The target is a DUF3850 domain-containing protein.

Target sequence: MSKTHKLKIAPVHFIGVMNGTKTAEFRINDRNFQFGDILELCEFDRDEFTGWEVHARVSDVTDVAPYINRGYDEQECDFTQYVMLSIKPYRKIRP

Starting nanobody, numbered sequentially along the chain: EVQLLESGGGEVQPGGSLRLSCAASGFTFILFIMSWYRQAPGKQREWVSTIDTVGTTYYAESVKGRFTISRDNAKNTLYLQMSSLRAEDTAVYYCAAAGLRPSDGQLYAYWGQGTLVTVKP

This is the structural model for those sequences.
Amino acid sequence: MSKTHKLKIAPVHFIGVMNGTKTAEFRINDRNFQFGDILELCEFDRDEFTGWEVHARVSDVTDVAPYINRGYDEQECDFTQYVMLSIKPYRKIRP
Amino acid sequence: EVQLLESGGGEVQPGGSLRLSCAASGFTFILFIMSWYRQAPGKQREWVSTIDTVGTTYYAESVKGRFTISRDNAKNTLYLQMSSLRAEDTAVYYCAAAGLRPSDGQLYAYWGQGTLVTVKP
């Protein structure tokens, strides 16, 4: 059964999702995000919700640890907590 | 050049407090998720706390209620306020950043050199 996640999103990222230029969200996987889940992305600016939202379906969950650019850094890194969520917006909410 | 420079470590007695700082430069700080990790001698580096780009905070169970992460985006600085310190908190504490770099759209992780916190009887 898919889950709905209410998430804050910074204005710089919100603008990209709203205008269709940003199709993925880099997130801490604190919610065990799954294919088919719904994200309710609520714009959050300086400690307040603006009232704008965009709702999107998760179309893919990618483990990003293999893809993080470390250059020649041999330091042990724990990136298993991060995911890239591919998203498809389907609804916009005006304040 | 990216730099993460930790400070504020030192010796403290059990129950004491310390405030760690991490000064960041060379990347767009407000776009990066910021974290603290720690590594005790002979142990794997472990996650301590994270603050995302909207100020949402996350804590390892072992530090909840005792540690507070915060960030000042105007000063490009990450903080960790530690209180009620215990011997098991002794470690080198590392500042870390993870995010998409705007110039190439690729995912990067950056690490500081660490600052030592010692809790002594």

All structures and binding effects described here are predicted by computation, and none is measured in a laboratory.

What happens with p.Ala98Leu, which enlarges a CDR3 residue resting against the target's Phe26 and Tyr82?

Prediction: The replacement is expected to be neutral, so the starting design remains the current lead. Leucine keeps both aromatic neighbours and reaches target Ile68, while binder Ile33 loses touch with target Ile28. Gains and losses may cancel.

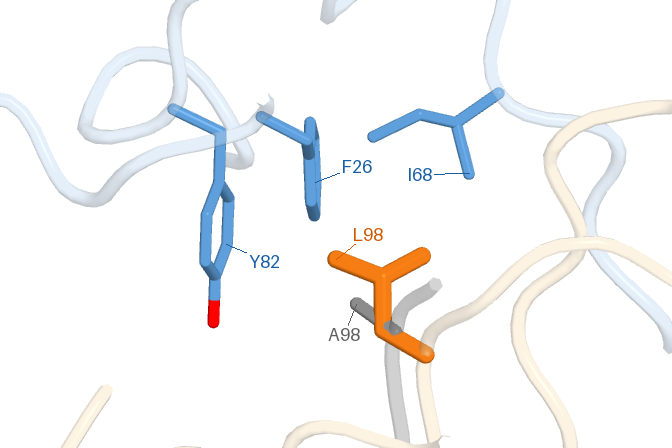
The p.Ala98Leu site, with the old side chain in gray, the new one in orange and target Phe26, Ile68 and Tyr82 in blue. These views use one predicted model apiece and draw its polar contacts as dashes; the text follows the consensus of the predictions, so the two can differ.

In CDR2, Thr53 only grazes the target's Ala10 and His13. What does p.Thr53Leu do?

Prediction: Predicted affinity falls sharply, and the replacement is dropped. No reliable bound structure emerges, so contacts cannot explain the loss. A larger, hydrophobic side chain may fit poorly at this edge.

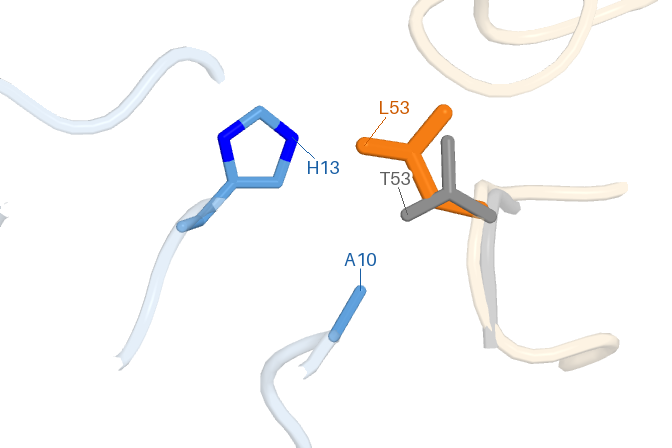
The p.Thr53Leu replacement beside target Ala10 and His13.

Ile33 in CDR1 lies against the target's Phe26, Ile28 and Tyr82. How does this hydrophobic patch respond to the amide of p.Ile33Gln?

Prediction: This step is predicted to strengthen binding and becomes the current lead. Glutamine still lies on target Phe26 and now hydrogen-bonds to its backbone, while binder Tyr37 gains contact with target Phe79. Even a hydrophobic patch has polar backbone groups, and satisfying one probably outweighs the lost packing.

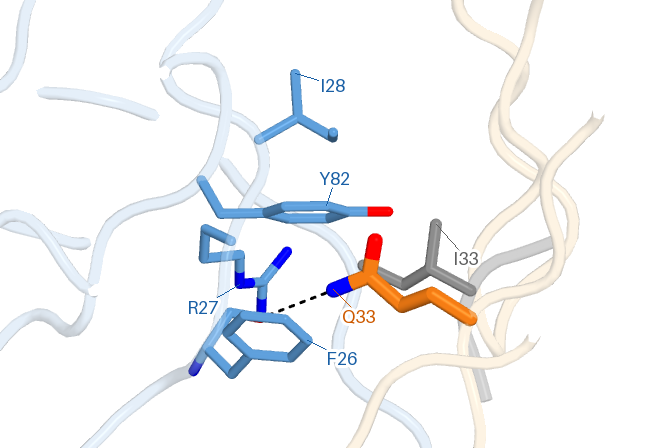
The p.Ile33Gln replacement with target Phe26, Arg27, Ile28 and Tyr82.

Ala109 in CDR3 shares a backbone hydrogen bond with target Asn69. What follows when p.Ala109Gly removes its methyl group?

Prediction: Predicted affinity increases, and glycine is carried forward. The backbone bond persists. Binder Gln33 and Trp47 gain contact with target Tyr82 and Ile28 respectively, although binder Tyr37 loses its hydrogen bond to target Gln81. Glycine's small size and flexibility may let the loop settle more comfortably.

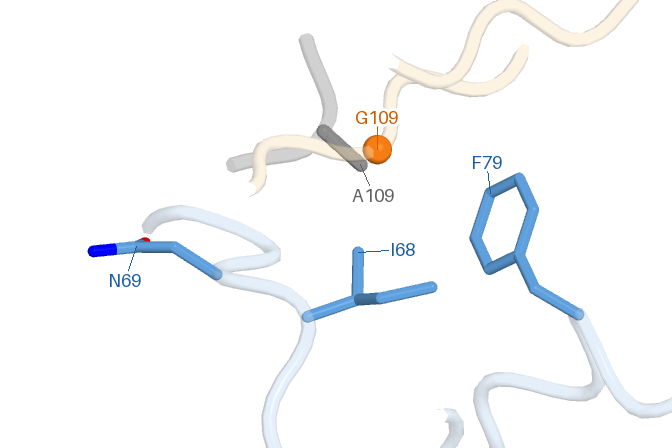
The p.Ala109Gly site near target Ile68, Asn69 and Phe79.

Gly99, also in CDR3, makes only glancing contact with target Phe26. What is the effect of p.Gly99Asp?

Prediction: It is predicted to be strongly deleterious, so glycine stays. The variant cannot be placed on the target with confidence. Possibly a charge is unwelcome beside the aromatic ring, or the loop needs a shape that glycine allows.

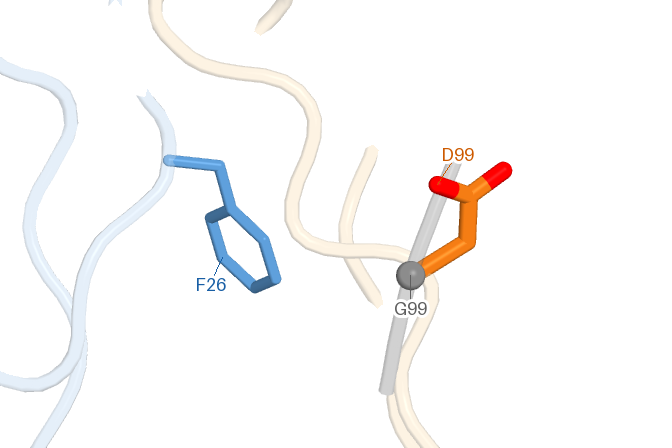
The p.Gly99Asp variant laid onto the earlier design's pose, with target Phe26.

What about p.Thr53Asp and p.Thr56Asn together in CDR2? In the current lead, Thr53 has no consistent target contact, and Thr56 just brushes target Lys8.

Prediction: Predicted affinity rises, and both replacements join the current lead. Asn56 rests against target Lys8 and hydrogen-bonds to its backbone, while Asp53 lightly touches target Ala10 and His13. Nearby, binder Asp52 forms a salt bridge with target Arg27. The new polar bonds probably help, but this step cannot divide the credit between the replacements.

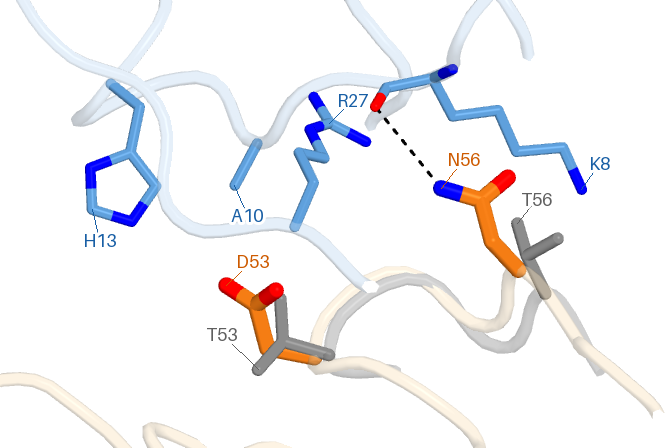
The p.Thr56Asn and p.Thr53Asp replacements with target Lys8, Ala10, His13 and Arg27.

Tyr58 in CDR2 leans on the target's Ile28 and Asp30. What comes of exchanging its ring for a short amide with p.Tyr58Asn?

Prediction: The exchange is predicted to be beneficial and is kept. Asn58 stays against target Asp30 and hydrogen-bonds to its backbone. Binder Gln33 gains a bond to the backbone of target Ile28, and binder Tyr37 recovers its bond to target Gln81, though some contacts with target Phe79 and Tyr82 disappear. The smaller residue seems to permit a better hydrogen-bonding arrangement.

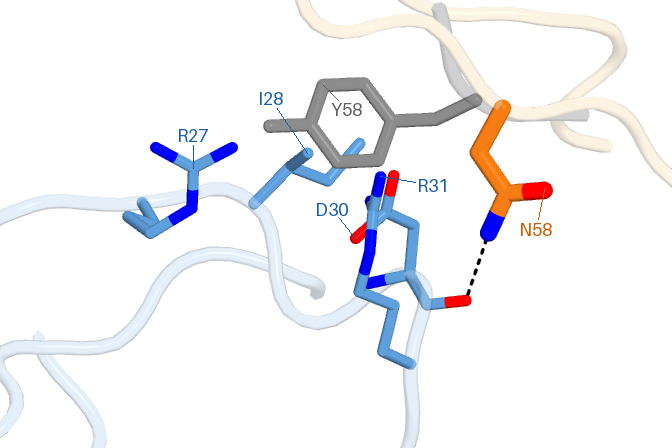
The p.Tyr58Asn replacement among target Arg27, Ile28, Asp30 and Arg31.

Binder Asp52 holds the salt bridge to target Arg27, and binder Gly109 now bonds backbone to backbone with target Asn69 and Gly71. How do p.Asp52Gln and p.Gly109Asp fare together?

Prediction: The pair is predicted to weaken binding greatly, and neither is retained. There is no dependable model of the complex. Removing the charge that pairs with arginine could be responsible, as could crowding the backbone bonds, and the two cannot be separated here.

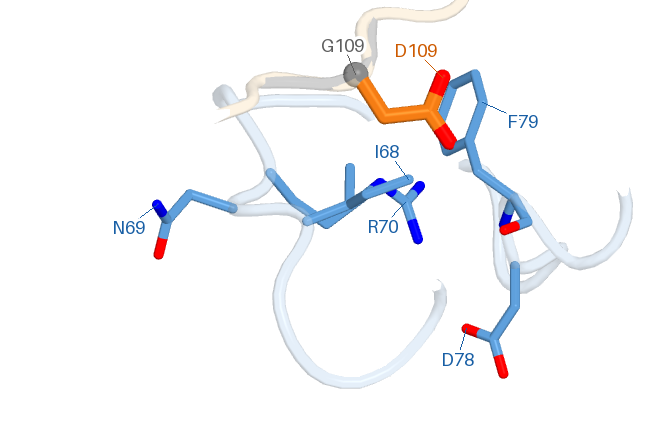
The p.Gly109Asp site, with the variant laid onto the earlier design's pose, near target Ile68, Asn69, Arg70, Asp78 and Phe79.

Binder Asn56 touches target Leu7 and Lys8 and bonds to the latter's backbone. What if p.Asn56Thr restores the original residue?

Prediction: Predicted affinity decreases, so asparagine stays. Threonine only skims target Lys8, without the backbone bond, and the bonds from binder Gln33 to target Ile28 and binder Tyr37 to target Gln81 also go. This reversal isolates a contribution from Asn56, whose amide probably reaches where threonine's hydroxyl cannot.

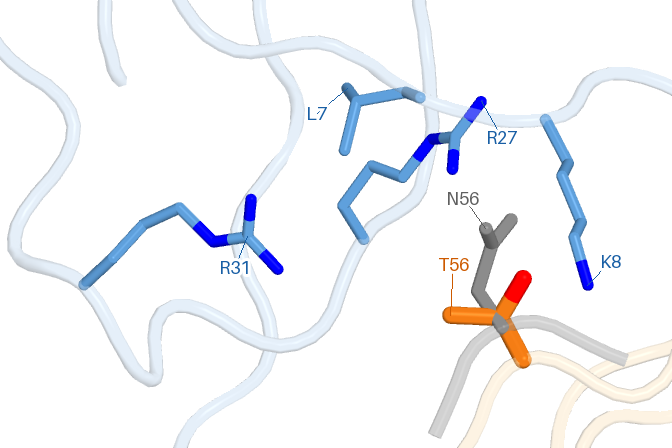
The p.Asn56Thr replacement with target Leu7, Lys8, Arg27 and Arg31.

What do the aromatic replacements p.Asn56Phe and p.Tyr108Trp do together? Binder Asn56 is bonded to the backbone of target Lys8, and Tyr108 in CDR3 rests on target Asn69.

Prediction: Predicted affinity falls steeply, and the current lead stands. Phe56 contacts target Lys8, Ile9, Ala10 and Phe44, while Trp108 spreads over target Asn69, Arg70 and Gly71. However, the bond to target Lys8 and the salt bridge to target Arg27 are among the losses. Added packing apparently fails to compensate, though neither replacement can be blamed alone.

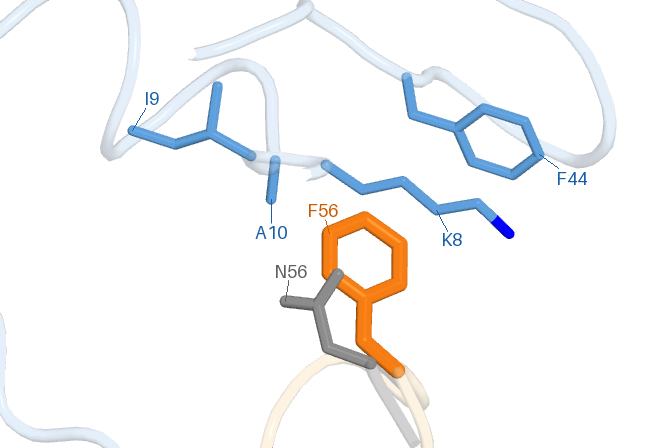
The p.Asn56Phe site, with the old binder laid onto the new pose, beside target Lys8, Ile9, Ala10 and Phe44.

How does p.Asn56Ser fare, putting a small hydroxyl side chain where the binder's amide meets target Leu7 and Lys8?

Prediction: Serine is predicted to weaken binding and is set aside. Like threonine, it makes only faint contact with target Lys8, and the same hydrogen bonds disappear. Polarity alone seems insufficient without asparagine's length and geometry.

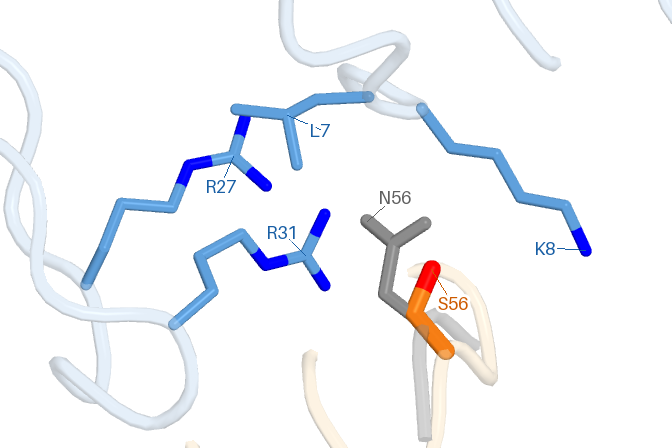
The p.Asn56Ser replacement with target Leu7, Lys8, Arg27 and Arg31.

Binder Ala98 still sits against target Phe26 and Tyr82. What happens when p.Ala98Trp puts an indole ring there?

Prediction: A large decrease in predicted affinity follows, and alanine is retained. Tryptophan adds contact with target Arg27 and Ile68. Meanwhile binder Gln33 stops packing against target Phe26, and binder Tyr37 and Arg45 lose their respective bonds to target Gln81 and Gln75. The site tolerates leucine in the starting design, but tryptophan is probably bulky enough to displace its neighbours.

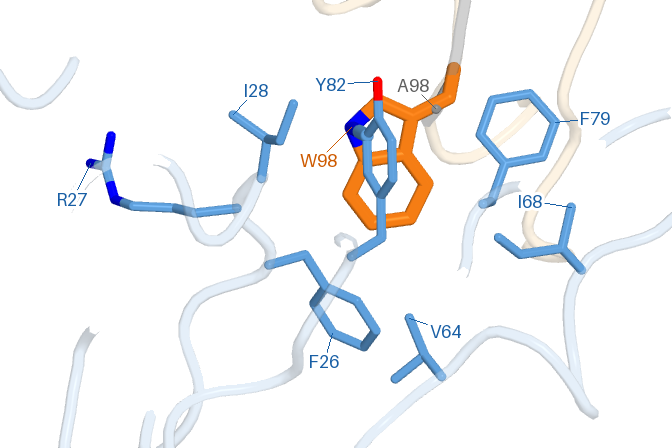
The p.Ala98Trp replacement amid target Phe26, Arg27, Ile28, Val64, Ile68, Phe79 and Tyr82.

Binder Tyr108 lies against target Asn69. What does the branched, aliphatic side chain of p.Tyr108Ile change?

Prediction: This step is predicted to be highly deleterious and is discarded. Isoleucine hardly reaches target Ile68 and Asn69. Other contacts lapse too, including binder Trp111 with target Asp73 and binder Gln33 with target Phe26. The flat ring may help seat CDR3 in a way that a branched side chain cannot.

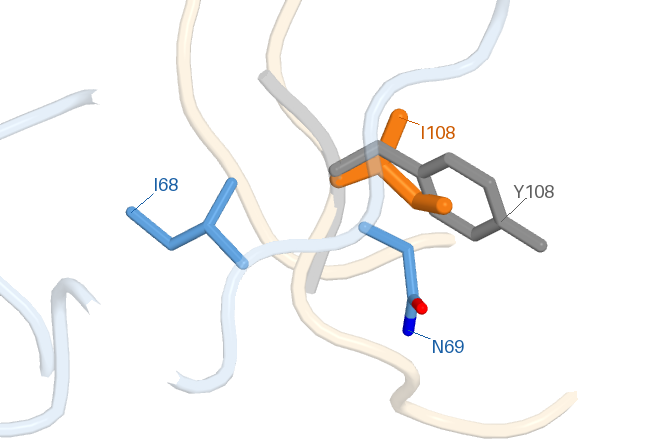
The p.Tyr108Ile replacement beside target Ile68 and Asn69.

And p.Tyr108Thr, which swaps that same ring on target Asn69 for a small polar side chain?

Prediction: Predicted affinity falls, though less than with isoleucine, and tyrosine stays. Threonine also just grazes target Ile68 and Asn69. Binder Gln106 gains contact with target Asn69, but binder Leu107 loses a hydrogen bond to it. A hydroxyl apparently cannot stand in for the ring.

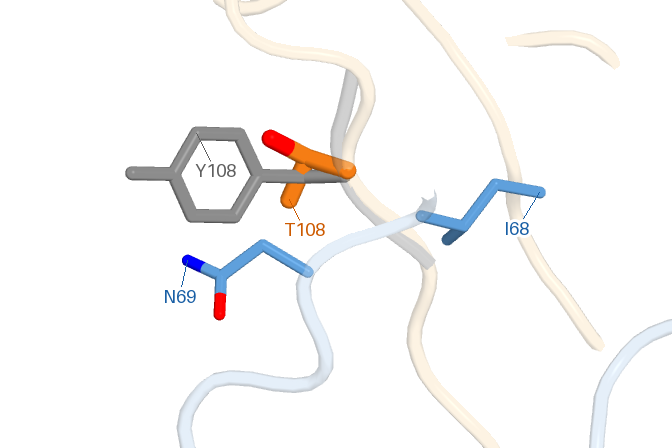
The p.Tyr108Thr replacement beside target Ile68 and Asn69.

Val54 in CDR2 nestles among the target's Lys8, Ile9, Ala10 and Phe44. What results from trimming it with p.Val54Ala?

Prediction: Predicted affinity is essentially unchanged, and the current lead keeps valine. Alanine holds on to target Lys8 and Ile9 but gives up Ala10 and Phe44, suggesting that valine's extra reach contributes little.

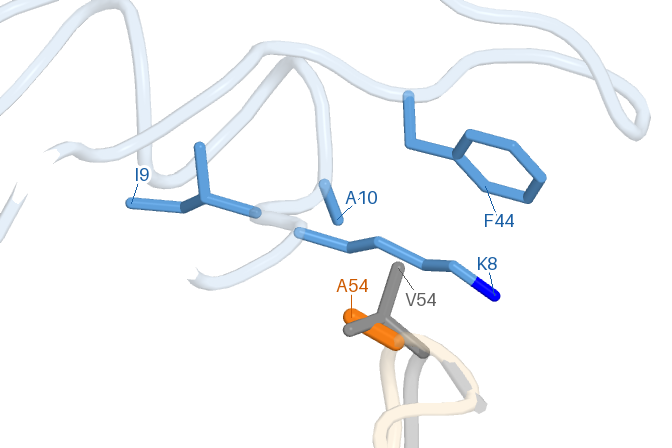
The p.Val54Ala replacement with target Lys8, Ile9, Ala10 and Phe44.

Binder Asn56 bonds to the backbone of target Lys8, and binder Gly109 to that of target Asn69 and Gly71. What happens when p.Asn56Asp and p.Gly109Arg give both positions a charge?

Prediction: Binding is predicted to weaken severely, and both replacements are rejected. No trustworthy bound arrangement is found, so the cause is uncertain. Aspartate lacks the amide's hydrogen-bond donor, and arginine may obstruct the close approach of the backbones.

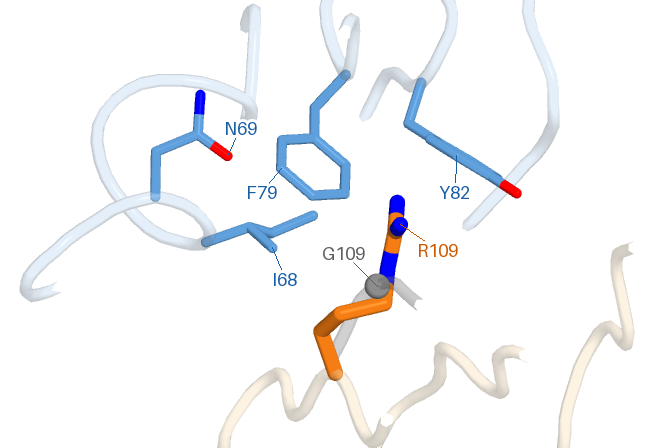
The p.Gly109Arg replacement near target Ile68, Asn69, Phe79 and Tyr82.

The best design overall carries p.Ile33Gln, p.Thr53Asp, p.Thr56Asn, p.Tyr58Asn and p.Ala109Gly. Its predicted affinity is far higher than that of the starting nanobody, and its interface is modelled with confidence.

Final sequence: EVQLLESGGGEVQPGGSLRLSCAASGFTFILFQMSWYRQAPGKQREWVSTIDDVGNTNYAESVKGRFTISRDNAKNTLYLQMSSLRAEDTAVYYCAAAGLRPSDGQLYGYWGQGTLVTVKP

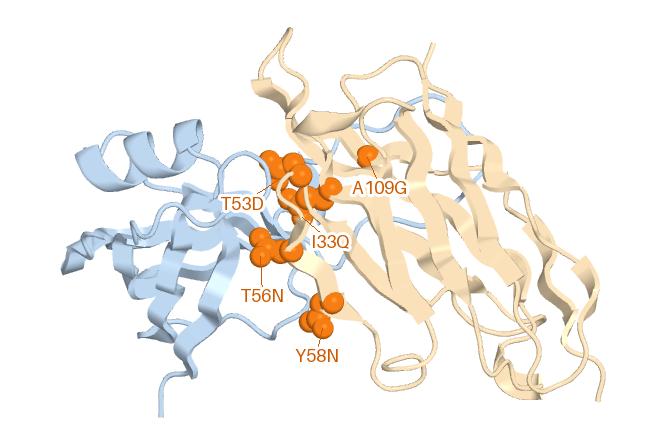
The whole final complex, with the target in pale blue, the binder in pale orange and the side chains that differ from the start as orange spheres.

What, then, does this target want from a binder? The predictions favor amide side chains that reach its backbone: binder Gln33 for target Phe26 and Ile28, binder Asn56 for target Lys8, and binder Asn58 for target Asp30. In CDR3 they favor tyrosine at 108, against target Asn69, and glycine at 99 and 109, the latter pairing with the backbone of target Asn69 and Gly71. Alanine suffices at binder position 98, over target Phe26 and Tyr82, and position 54 accepts valine or alanine.

The favored design also pairs binder Asp52 with target Arg27 and has Asp53 at the edge of the interface, although neither aspartate is tested alone. Further modelled support comes from unchanged residues: binder Leu107 covers target Phe26, Val64 and Ile68, while framework Tyr37, Arg45 and Trp111 meet the target loop from Asp73 to Gln81.

The predictions argue against leucine at binder position 53, short hydroxyl side chains at 56, tryptophan at 98, aspartate at 99, and isoleucine or threonine at 108. Charged residues at 109 and phenylalanine or aspartate at 56 are also suspect, though they appear only in paired replacements. On this surface, well-placed hydrogen bonds are predicted to do more for binding than added bulk.